Biochemist: The target is a DUF2442 domain-containing protein from Chloroflexota, possibly just one domain of it, with residues written unprefixed: MLLAVVAVEVIGRYRVRLTFNDGVIKEIDFSKHWNKLFGPIFQPLRDPAFFAQVMLPRDSETIEWPNGADLAAEFLYEIGEPIPDPQQTMVAA

The starting antibody Fv, numbered sequentially along its heavy (H:) and light (L:) chains, is: VH: EVQLLESGGGLEQPGGSLRLSCVVSGFTVSDYNMNWVRQAPGKGLEWVAIIKAGTGRTYHADSVKGRFTISRDDSKNTLFLQMNNLRAEDTAVYYCTTLMYVSPGTYFDFWGQGTLVTVSS VL: DIVMTQSPLSLPVSPGEPASISCRSTQSLLSNGLNRLDWYLQKPGQSPQLLIYLASNRASGVPDRFSGSGSGTYFTLKISRVEAEDFGVYYCVQSLYRPRTFGQGTKLEIK

Predicted complex (target, then binder):
């Protein structure tokens, strides 16, 4: 199974929550990773309003910004911080 | 000054091959997403292929998938389209193009002049 | 493939008059609050040029007489007062789905 992002949510300034096709959810604070994003296509991401326009194109395995910048799903998975298991934190109503 | 200069078009038979080139000046070809878009004579625009800056991944339109391959040579600052198993419906002007974001409200859209590919028996 | 349908296909107009062109997609182009729909103009004998990106934003150097609106599956390009340099073929294009697909074009021509 090729790793893919299946959902993206902007959760703060330079912060996203990503859901992967293996069910794992990760959060990324991109302010900690600018040095890993090489080339001029990524410079606009430092504008918070531009960053917030990130999206998941249909039929895409990863997220993309309006200028066409994208990042490999494997890279996002590597730098992402896991969130607590939702099933472990669920309490029966 | 940005320039995109296409070449390599011409007359070919069905089943034949051509390689289109797009020589890039004013920016590094690997720094931005690069596209091929075609326009059949008297018809509208059709996207053909893209090579991505960040991942270097390529995507092709279904109409050309398996026959055409987008690529680039960073040492020559040149984008390519290898066109195999040509069909009459591939007859078109082929443009290389890119979109650059500079700042809020400032996008630059660059297109070459186009190169004509004619496929006929 | 996502089909983009423009209307009208031919729009005769006199300079100084308004013009309105519509674009309809077979799928919603809305993602994370953004509509992945752009407008291009191709003047006779020239390469296409970007006018509007993300449904409503004017590209660099595009006069404010051009405006884009719409969301989801229906979009409109308006020219408040057509000028001589505005004649040509207008295309909408979506970039949410691969492949990127263009409308069939609307020819804006002198009445």
């Amino acid at each position: 199974m090729l790793l893919a992002v299946v959902a993206v949510e902007v959760i703060g300034r330079y912060r996203v929550r990503l859901t992967f096709n293996d069910g794992v959810i990760k959060e990324i604070d991109f302010s900690k990773h600018w040095n890993k994003l090489f080339g001029p296509i990524f410079q606009p991401l430092r504008d918070p309003a531009f960053f917030a326009q990130v999206m998941l194109p249909r039929d895409s395995e990863t997220i993309e910004w309006p200028n066409g910048a994208d990042l490999a799903a494997e890279f996002l998975y590597e730098i992402g911080e896991p969130i607590p298991d939702p099933q472990q934190t669920m309490v029966a109503a | 000054e940005v320039q995109l200069l296409e070449s390599g078009g011409g007359l070919e038979q069905p089943g034949g091959s051509l390689r289109l080139s797009c020589v890039v000046s004013g920016f590094t070809v690997s720094d931005y997403n690069m596209n091929w878009v075609r326009q059949a004579p008297g018809k509208g625009l059709e996207w053909v292929a893209i090579i991505k800056a960040g991942t270097g991944r390529t995507y092709h339109a279904d109409s050309v998938k398996g026959r055409f391959t987008i690529s680039r040579d960073d040492s020559k600052n040149t984008l390519f389209l290898q066109m195999n198993n040509l069909r009459a419906e591939d007859t078109a002007v082929y443009y290389c193009t890119t979109l650059m974001y500079v700042s809020p409200g400032t996008y630059f859209d660059f297109w070459g002049q186009g190169t004509l590919v004619t496929v006929s028996s | 493939d996502i089909v983009m349908t423009q209307s009208p296909l031919s729009l005769p107009v006199s300079p100084g008059e308004p013009a309105s062109i519509s674009c309809r997609s077979t799928q919603s182009l809305l993602s994370n609050g953004l509509n992945r729909l752009d407008w291009y103009l191709q003047k006779p004998g020239q390469s296409p040029q970007l006018l509007i990106y993300l449904a409503s934003n004017r590209a660099s150097g595009v006069p404010d007489r051009f405006s884009g609106s719409g969301s989801g599956t229906y979009f409109t390009l308006k020219i408040s007062r057509v000028e001589a340099e505005d004649f040509g073929v207008y295309y909408c294009v979506q970039s949410l789905y691969r492949p990127r697909t263009f409308g069939q074009g609307t020819k804006l021509e002198i009445k």

Structural biologist: Every structure and effect here comes from a computed model of the interface, not from measurement.

Biochemist: Does the antibody bind better with H:K52H and L:Y97R?

Structural biologist: No, it is predicted to bind far worse. H:K52 in CDR-H2 forms salt bridges with E64 and D70 and hydrogen-bonds to the G68 backbone, while L:Y97 in CDR-L3 rests against R58. The variant cannot be placed reliably. Plausibly, the shorter, mostly neutral histidine misses the acids and the new arginine repels R58. The starting design remains our template.

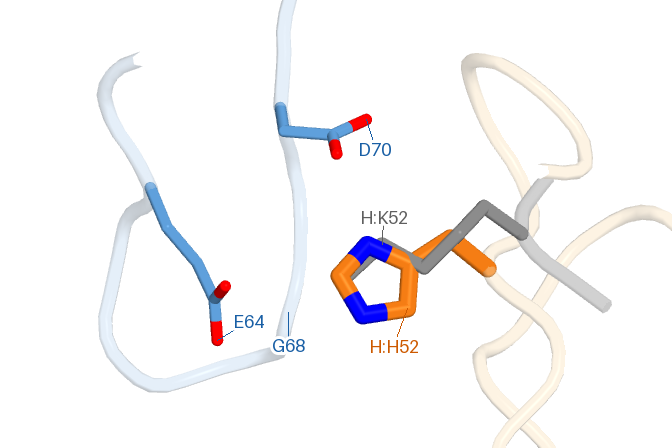
H:K52H near E64, G68 and D70, with the old side chain gray, the new one orange and target residues blue. Only one of the repeated predictions is pictured each time, with dashes for its possible hydrogen bonds; a bond that most other predictions lack is treated as absent in the text.

Biochemist: Gain, loss or no change from H:Y101V with H:Y107W?

Structural biologist: A large predicted loss. In CDR-H3, H:Y101 lies against P44, F50 and N67, while H:Y107 only grazes the target. No dependable pose emerges, though valine probably cannot cover the ring's hydrophobic patch.

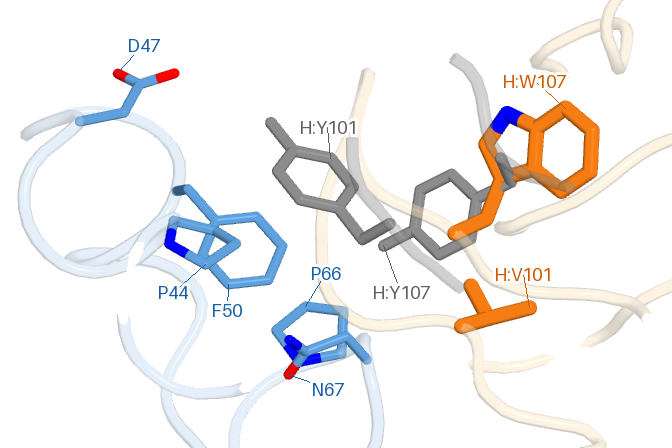
H:Y101V and H:Y107W overlaid on the earlier pose, near P44, F50, P66 and N67.

Biochemist: Do H:Y59D and L:R98E cost us anything?

Structural biologist: Yes, much of the predicted binding. H:Y59 hydrogen-bonds to E61, and L:R98 pairs with E64. The new pose is uncertain, but both substitutions put acids where the target is already acidic, which suggests repulsion.

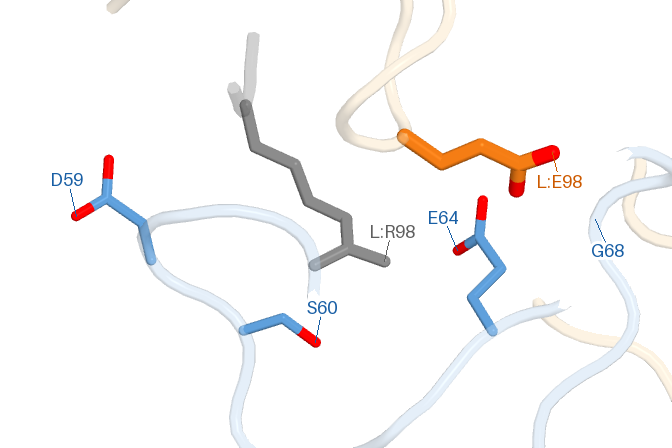
L:R98E overlaid on the earlier pose, near D59, S60 and E64.

Biochemist: What do H:D31T and L:R98S do to binding?

Structural biologist: They weaken it sharply in the prediction, leaving no trustworthy pose. H:D31 in CDR-H1 touches P40 in the template. Serine cannot replace the L:R98 salt bridge to E64, so losing the positive charge may matter even without repulsion, although threonine could share the blame.

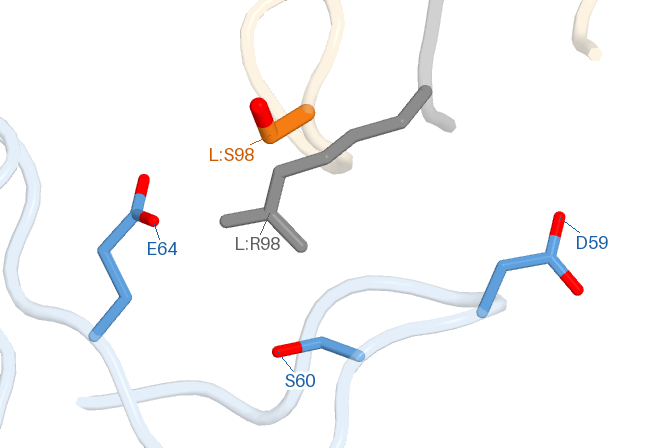
L:R98S overlaid on the earlier pose, near D59, S60 and E64.

Biochemist: Do H:Y101K and L:L96M reduce affinity?

Structural biologist: Yes, modelled affinity drops steeply, and the placement is again unreliable. Lysine seems a poor stand-in for an aromatic ring beside P44 and F50. The leucine contact from L:L96 to M55 is altered too, so the causes are entangled.

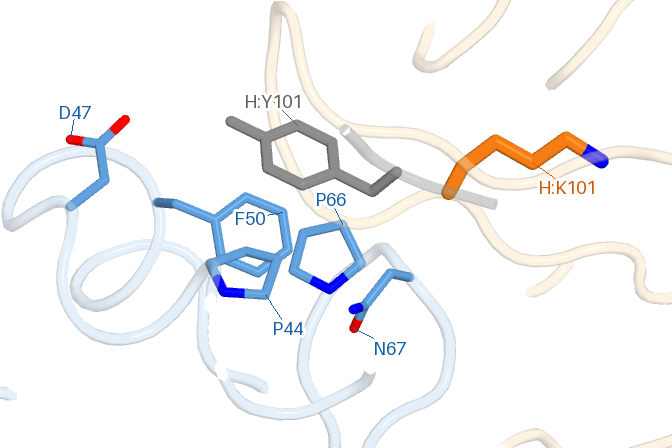
H:Y101K overlaid on the earlier pose, near P44, F50 and N67.

Biochemist: Is binding better after H:G54N and L:L96D, or not?

Structural biologist: Better, the prediction says. H:G54 has no stable contact, whereas asparagine hydrogen-bonds to the F38 backbone. L:D96 trades the M55 contact for a salt bridge and a main-chain hydrogen bond with R58. Nearby, L:S28 bonds to R58, L:S31 bonds to the L56 backbone, and L:Y97 meets D59. An acid facing arginine may anchor that network, though either substitution could drive the gain. This becomes the template.

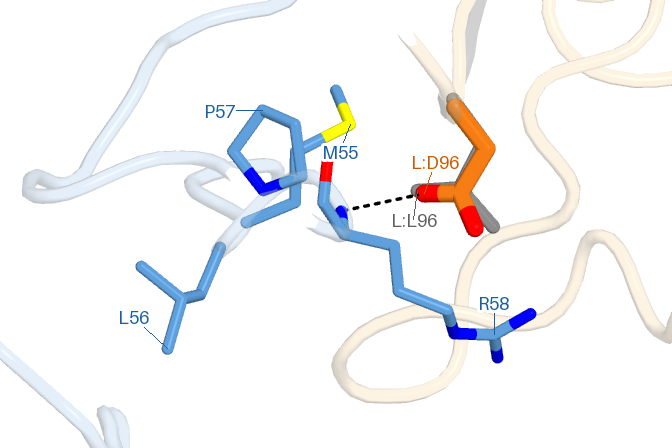
L:L96D beside M55, L56, P57 and R58.

Biochemist: Does it bind better with H:Y101V and L:N32W?

Structural biologist: No, worse in the model. Valine gives up the tyrosine's contacts with P44 and F50 and its hydrogen bond to D47, only brushing P66 and N67. In CDR-L1, tryptophan leans on Q53 in place of asparagine's bond to the V54 backbone. The antibody shifts, and the L:S28 and L:S31 bonds disappear.

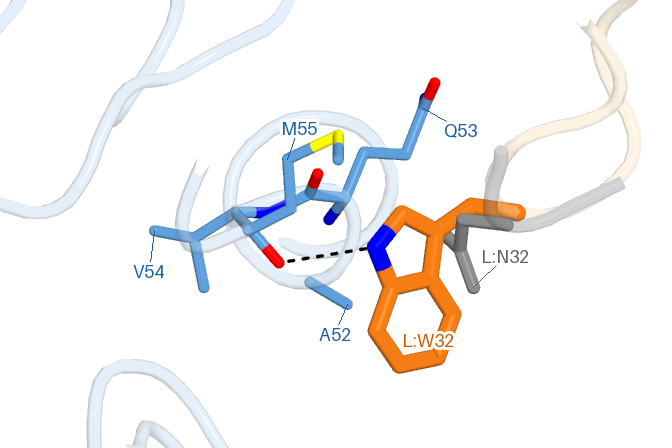
L:N32W near Q53, V54 and M55, with the old binder overlaid on the new pose.

Biochemist: Gain, loss or no change from H:Y32F with L:R98G?

Structural biologist: A computed loss. Phenylalanine keeps the P40 contact and adds I41. L:R98 only skims D59 and E61 in this template, and glycine makes no lasting contact. The contacts explain little, though glycine could loosen the loop or remove a useful charge.

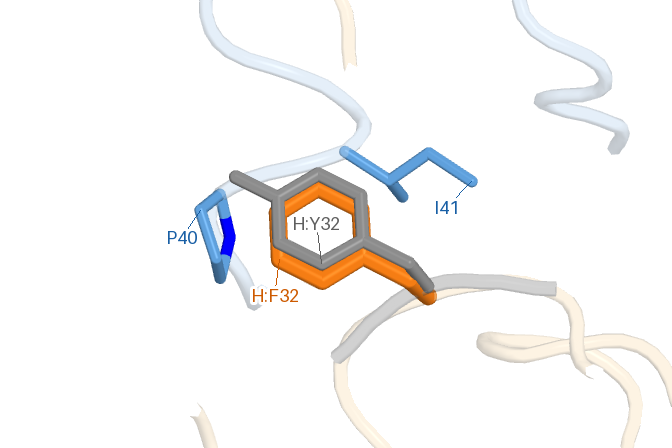
H:Y32F beside P40 and I41.

Biochemist: Do H:N54G and L:R36T cost us anything?

Structural biologist: Yes, some binding is predicted to go. Returning to glycine removes the bond to F38. L:R36 lies against M55 and pairs with E64, while the short, neutral threonine hardly reaches M55. The pose moves, and the L:S28 and L:S31 bonds break.

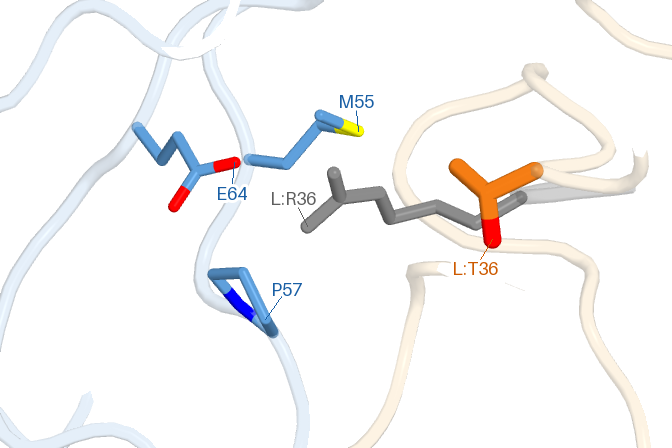
L:R36T near M55, P57 and E64.

Biochemist: What do H:R57Q and H:L99W do to binding?

Structural biologist: They weaken it in the model. Glutamine loses the arginine's salt bridge to E61. H:L99 sits at the fringe of P66 and N67, and tryptophan finds no stable partner. Its bulk may rearrange CDR-H3, since the pose shifts and H:Y101 leaves P44, F50 and N67.

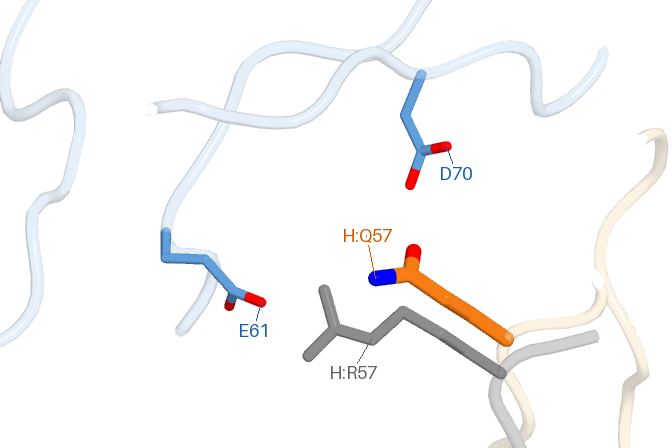
H:R57Q near E61 and D70.

Biochemist: Do H:Y32L and H:N33Y reduce affinity?

Structural biologist: Yes, expected affinity falls a long way. Leucine loses the ring's contact with P40. H:Y33 presses against N67 and G68 instead of hydrogen-bonding to the G68 backbone, and H:K52 loses its bond there too. This spot probably suits a small polar side chain.

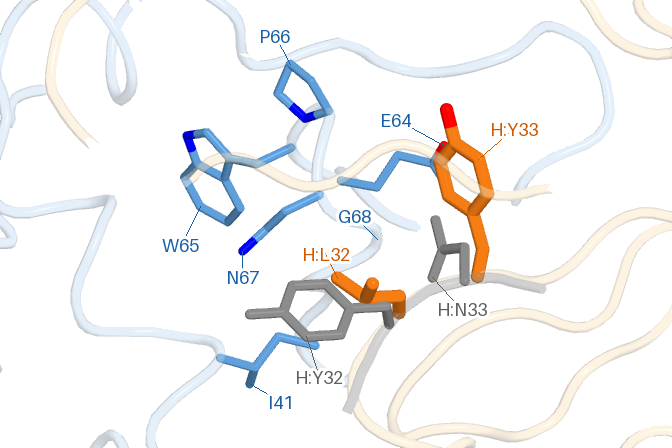
H:N33Y and H:Y32L near I41, N67 and G68, with the old binder overlaid on the new pose.

Biochemist: Is binding better after H:Y32D and L:L30I, or not?

Structural biologist: It's predicted to be worse. Aspartate leaves P40 and scarcely reaches I41, and isoleucine loses the bond from the L:L30 backbone to R58. Like leucine, aspartate fails to hold P40, which hints that an aromatic ring fits best there.

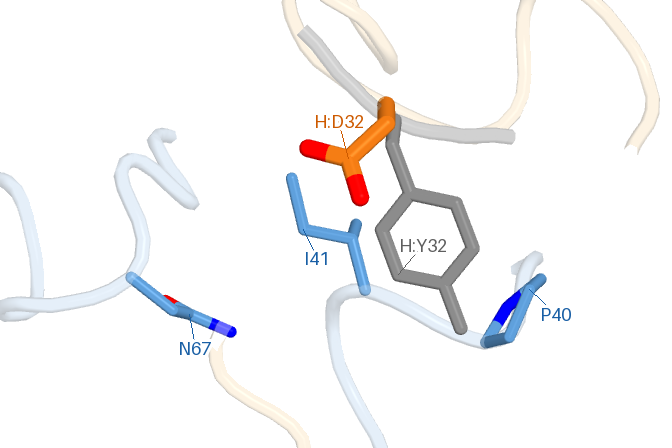
H:Y32D near P40, I41 and N67.

Biochemist: Does it bind better with L:L34N and L:R100K?

Structural biologist: No, the prediction is about the same. Leucine rests on Q53, whereas asparagine bonds to its backbone and touches M55, perhaps an even trade. Neither arginine nor lysine at L:100 holds the target. The template stays.

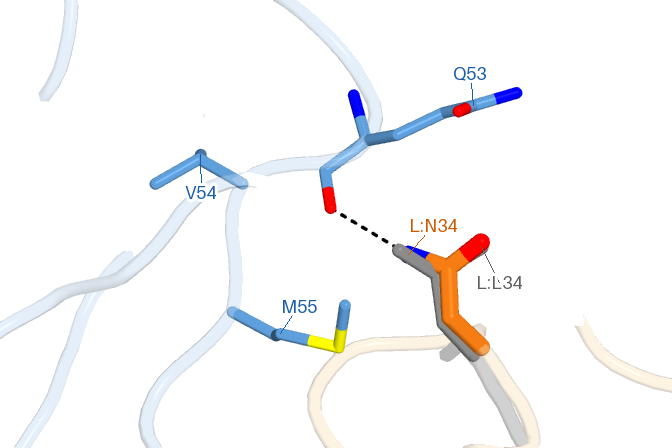
L:L34N beside Q53, V54 and M55.

Biochemist: Gain, loss or no change from L:R36Y with L:D96G?

Structural biologist: A large loss, as modelled. Tyrosine keeps M55 and bonds to the Q53 backbone, but forfeits the E64 salt bridge. Glycine gives up the aspartate's hold on R58, and the supporting L:S28, L:S31 and L:Y97 contacts go too. Charge pairing seems to matter in this region.

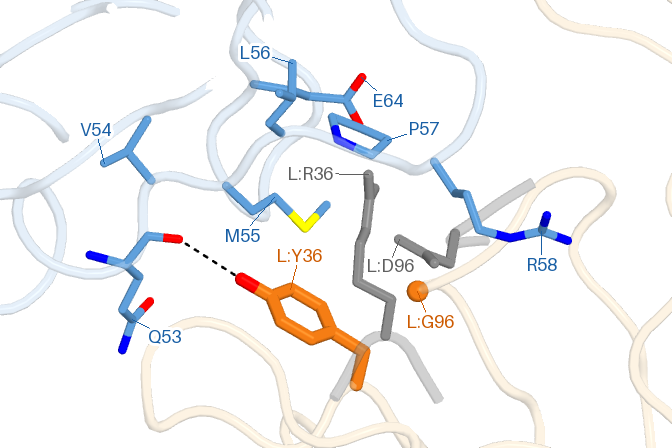
L:R36Y and L:D96G near Q53, M55, R58 and E64.

Biochemist: Do H:N33R and H:N54M cost us anything?

Structural biologist: Yes, predicted binding falls heavily. Arginine trades the G68 hydrogen bond for an E64 salt bridge and a bond to the P66 backbone. Methionine leaves F38 for F42 and D70. Meanwhile H:Y32 loses P40 and H:A53 loses I41, so the longer side chains may make their contacts at their neighbors' expense.

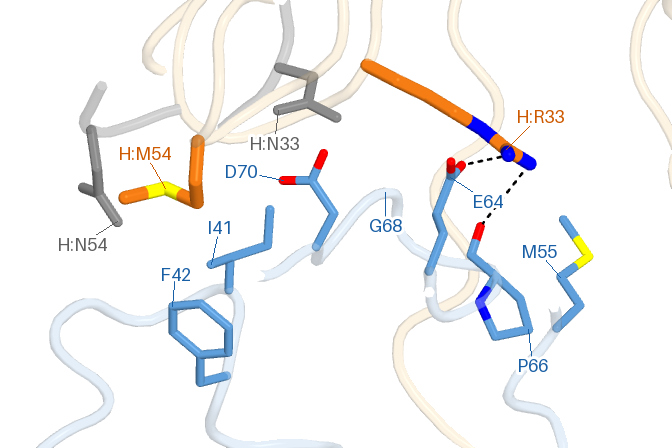
H:N33R and H:N54M near F42, E64, P66, G68 and D70.

Biochemist: What do H:N33L and L:S31A do to binding?

Structural biologist: They are expected to weaken it. Leucine touches G68, but its side chain cannot hydrogen-bond, and alanine lacks the hydroxyl for the L56 backbone. The L:D96 salt bridge to R58 also goes. Even at similar size, polarity at H:33 may count.

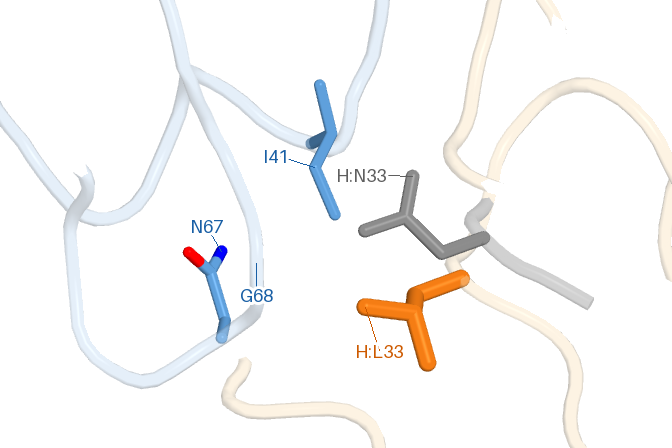
H:N33L near I41, N67 and G68.

Biochemist: Do H:P104Y and L:Y97D reduce affinity?

Structural biologist: Yes, computed affinity decreases greatly. H:Y104 settles against D47, which proline only grazes. But L:D97 replaces a ring lying along R58 and D59 with a negative charge close to D59, and the L:S31 bond is lost. Repulsion is a plausible cause.

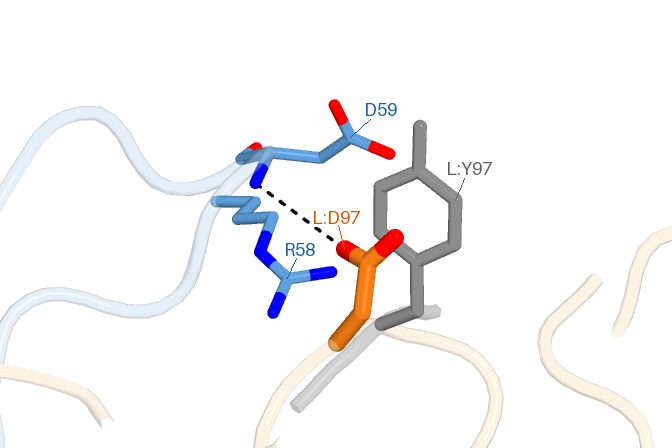
L:Y97D beside R58 and D59.

Biochemist: Is binding better after H:M100I and L:R100Y, or not?

Structural biologist: Better, by prediction, so this becomes the template. Neither position holds the target before or after, so the effect is presumably indirect, perhaps through the shape of the CDR3 loops. The pose shifts: H:Y101 leaves P44 and F50 for I41 and a hydrogen bond to N67, and H:K52 touches D70 without its former salt bridge.

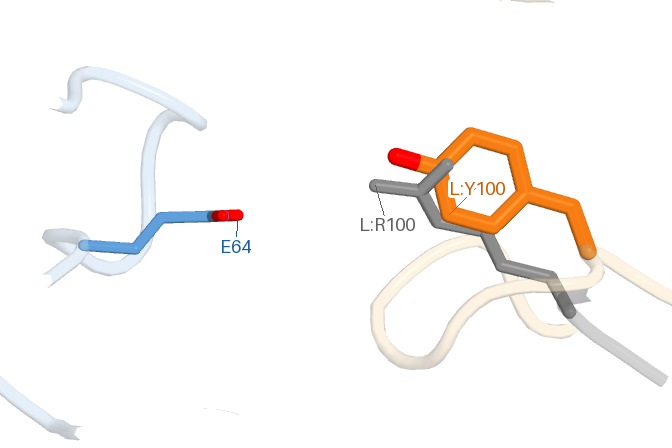
L:R100Y with target residue E64.

Biochemist: Which design is best overall?

Structural biologist: That one, carrying H:G54N, H:M100I, L:L96D and L:R100Y. It is predicted to bind far better than the start, with moderate confidence in its interface: VH: EVQLLESGGGLEQPGGSLRLSCVVSGFTVSDYNMNWVRQAPGKGLEWVAIIKANTGRTYHADSVKGRFTISRDDSKNTLFLQMNNLRAEDTAVYYCTTLIYVSPGTYFDFWGQGTLVTVSS VL: DIVMTQSPLSLPVSPGEPASISCRSTQSLLSNGLNRLDWYLQKPGQSPQLLIYLASNRASGVPDRFSGSGSGTYFTLKISRVEAEDFGVYYCVQSDYRPYTFGQGTKLEIK

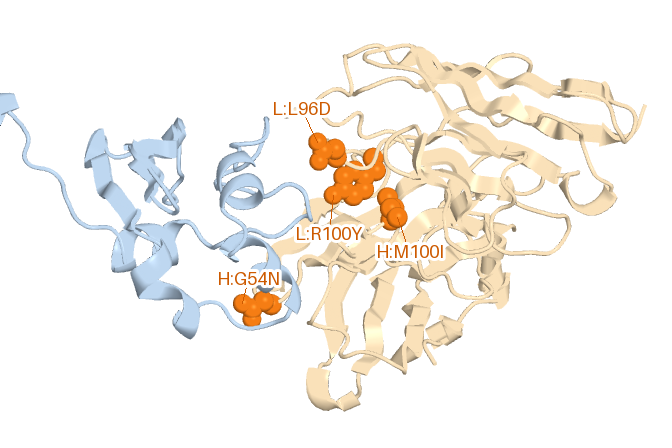
The whole final complex, with the target pale blue, the binder pale orange and side chains that differ from the start as orange spheres.

Biochemist: So what does this target want from a binder?

Structural biologist: The predictions favor positive side chains facing its acids: H:K52 and L:R98 at E64, and H:R57 at E61. They favor aromatic rings at H:Y32, over P40, and H:Y101, by I41 and N67, while H:A53, H:N54, H:S103 and H:P104 cover I41, F42, P44 and F50, respectively. Exposed backbone suits polar partners, with H:N33 at G68, L:N32 at Q53 and L:R36 at P66. L:D96 pairs with R58 in the earlier template, though that contact is absent from the final pose.

They disfavor acids near D59, E61 or E64, bulky or nonpolar residues at H:33, and removing those rings or positive charges. Since every round pairs its substitutions, these preferences remain inferences.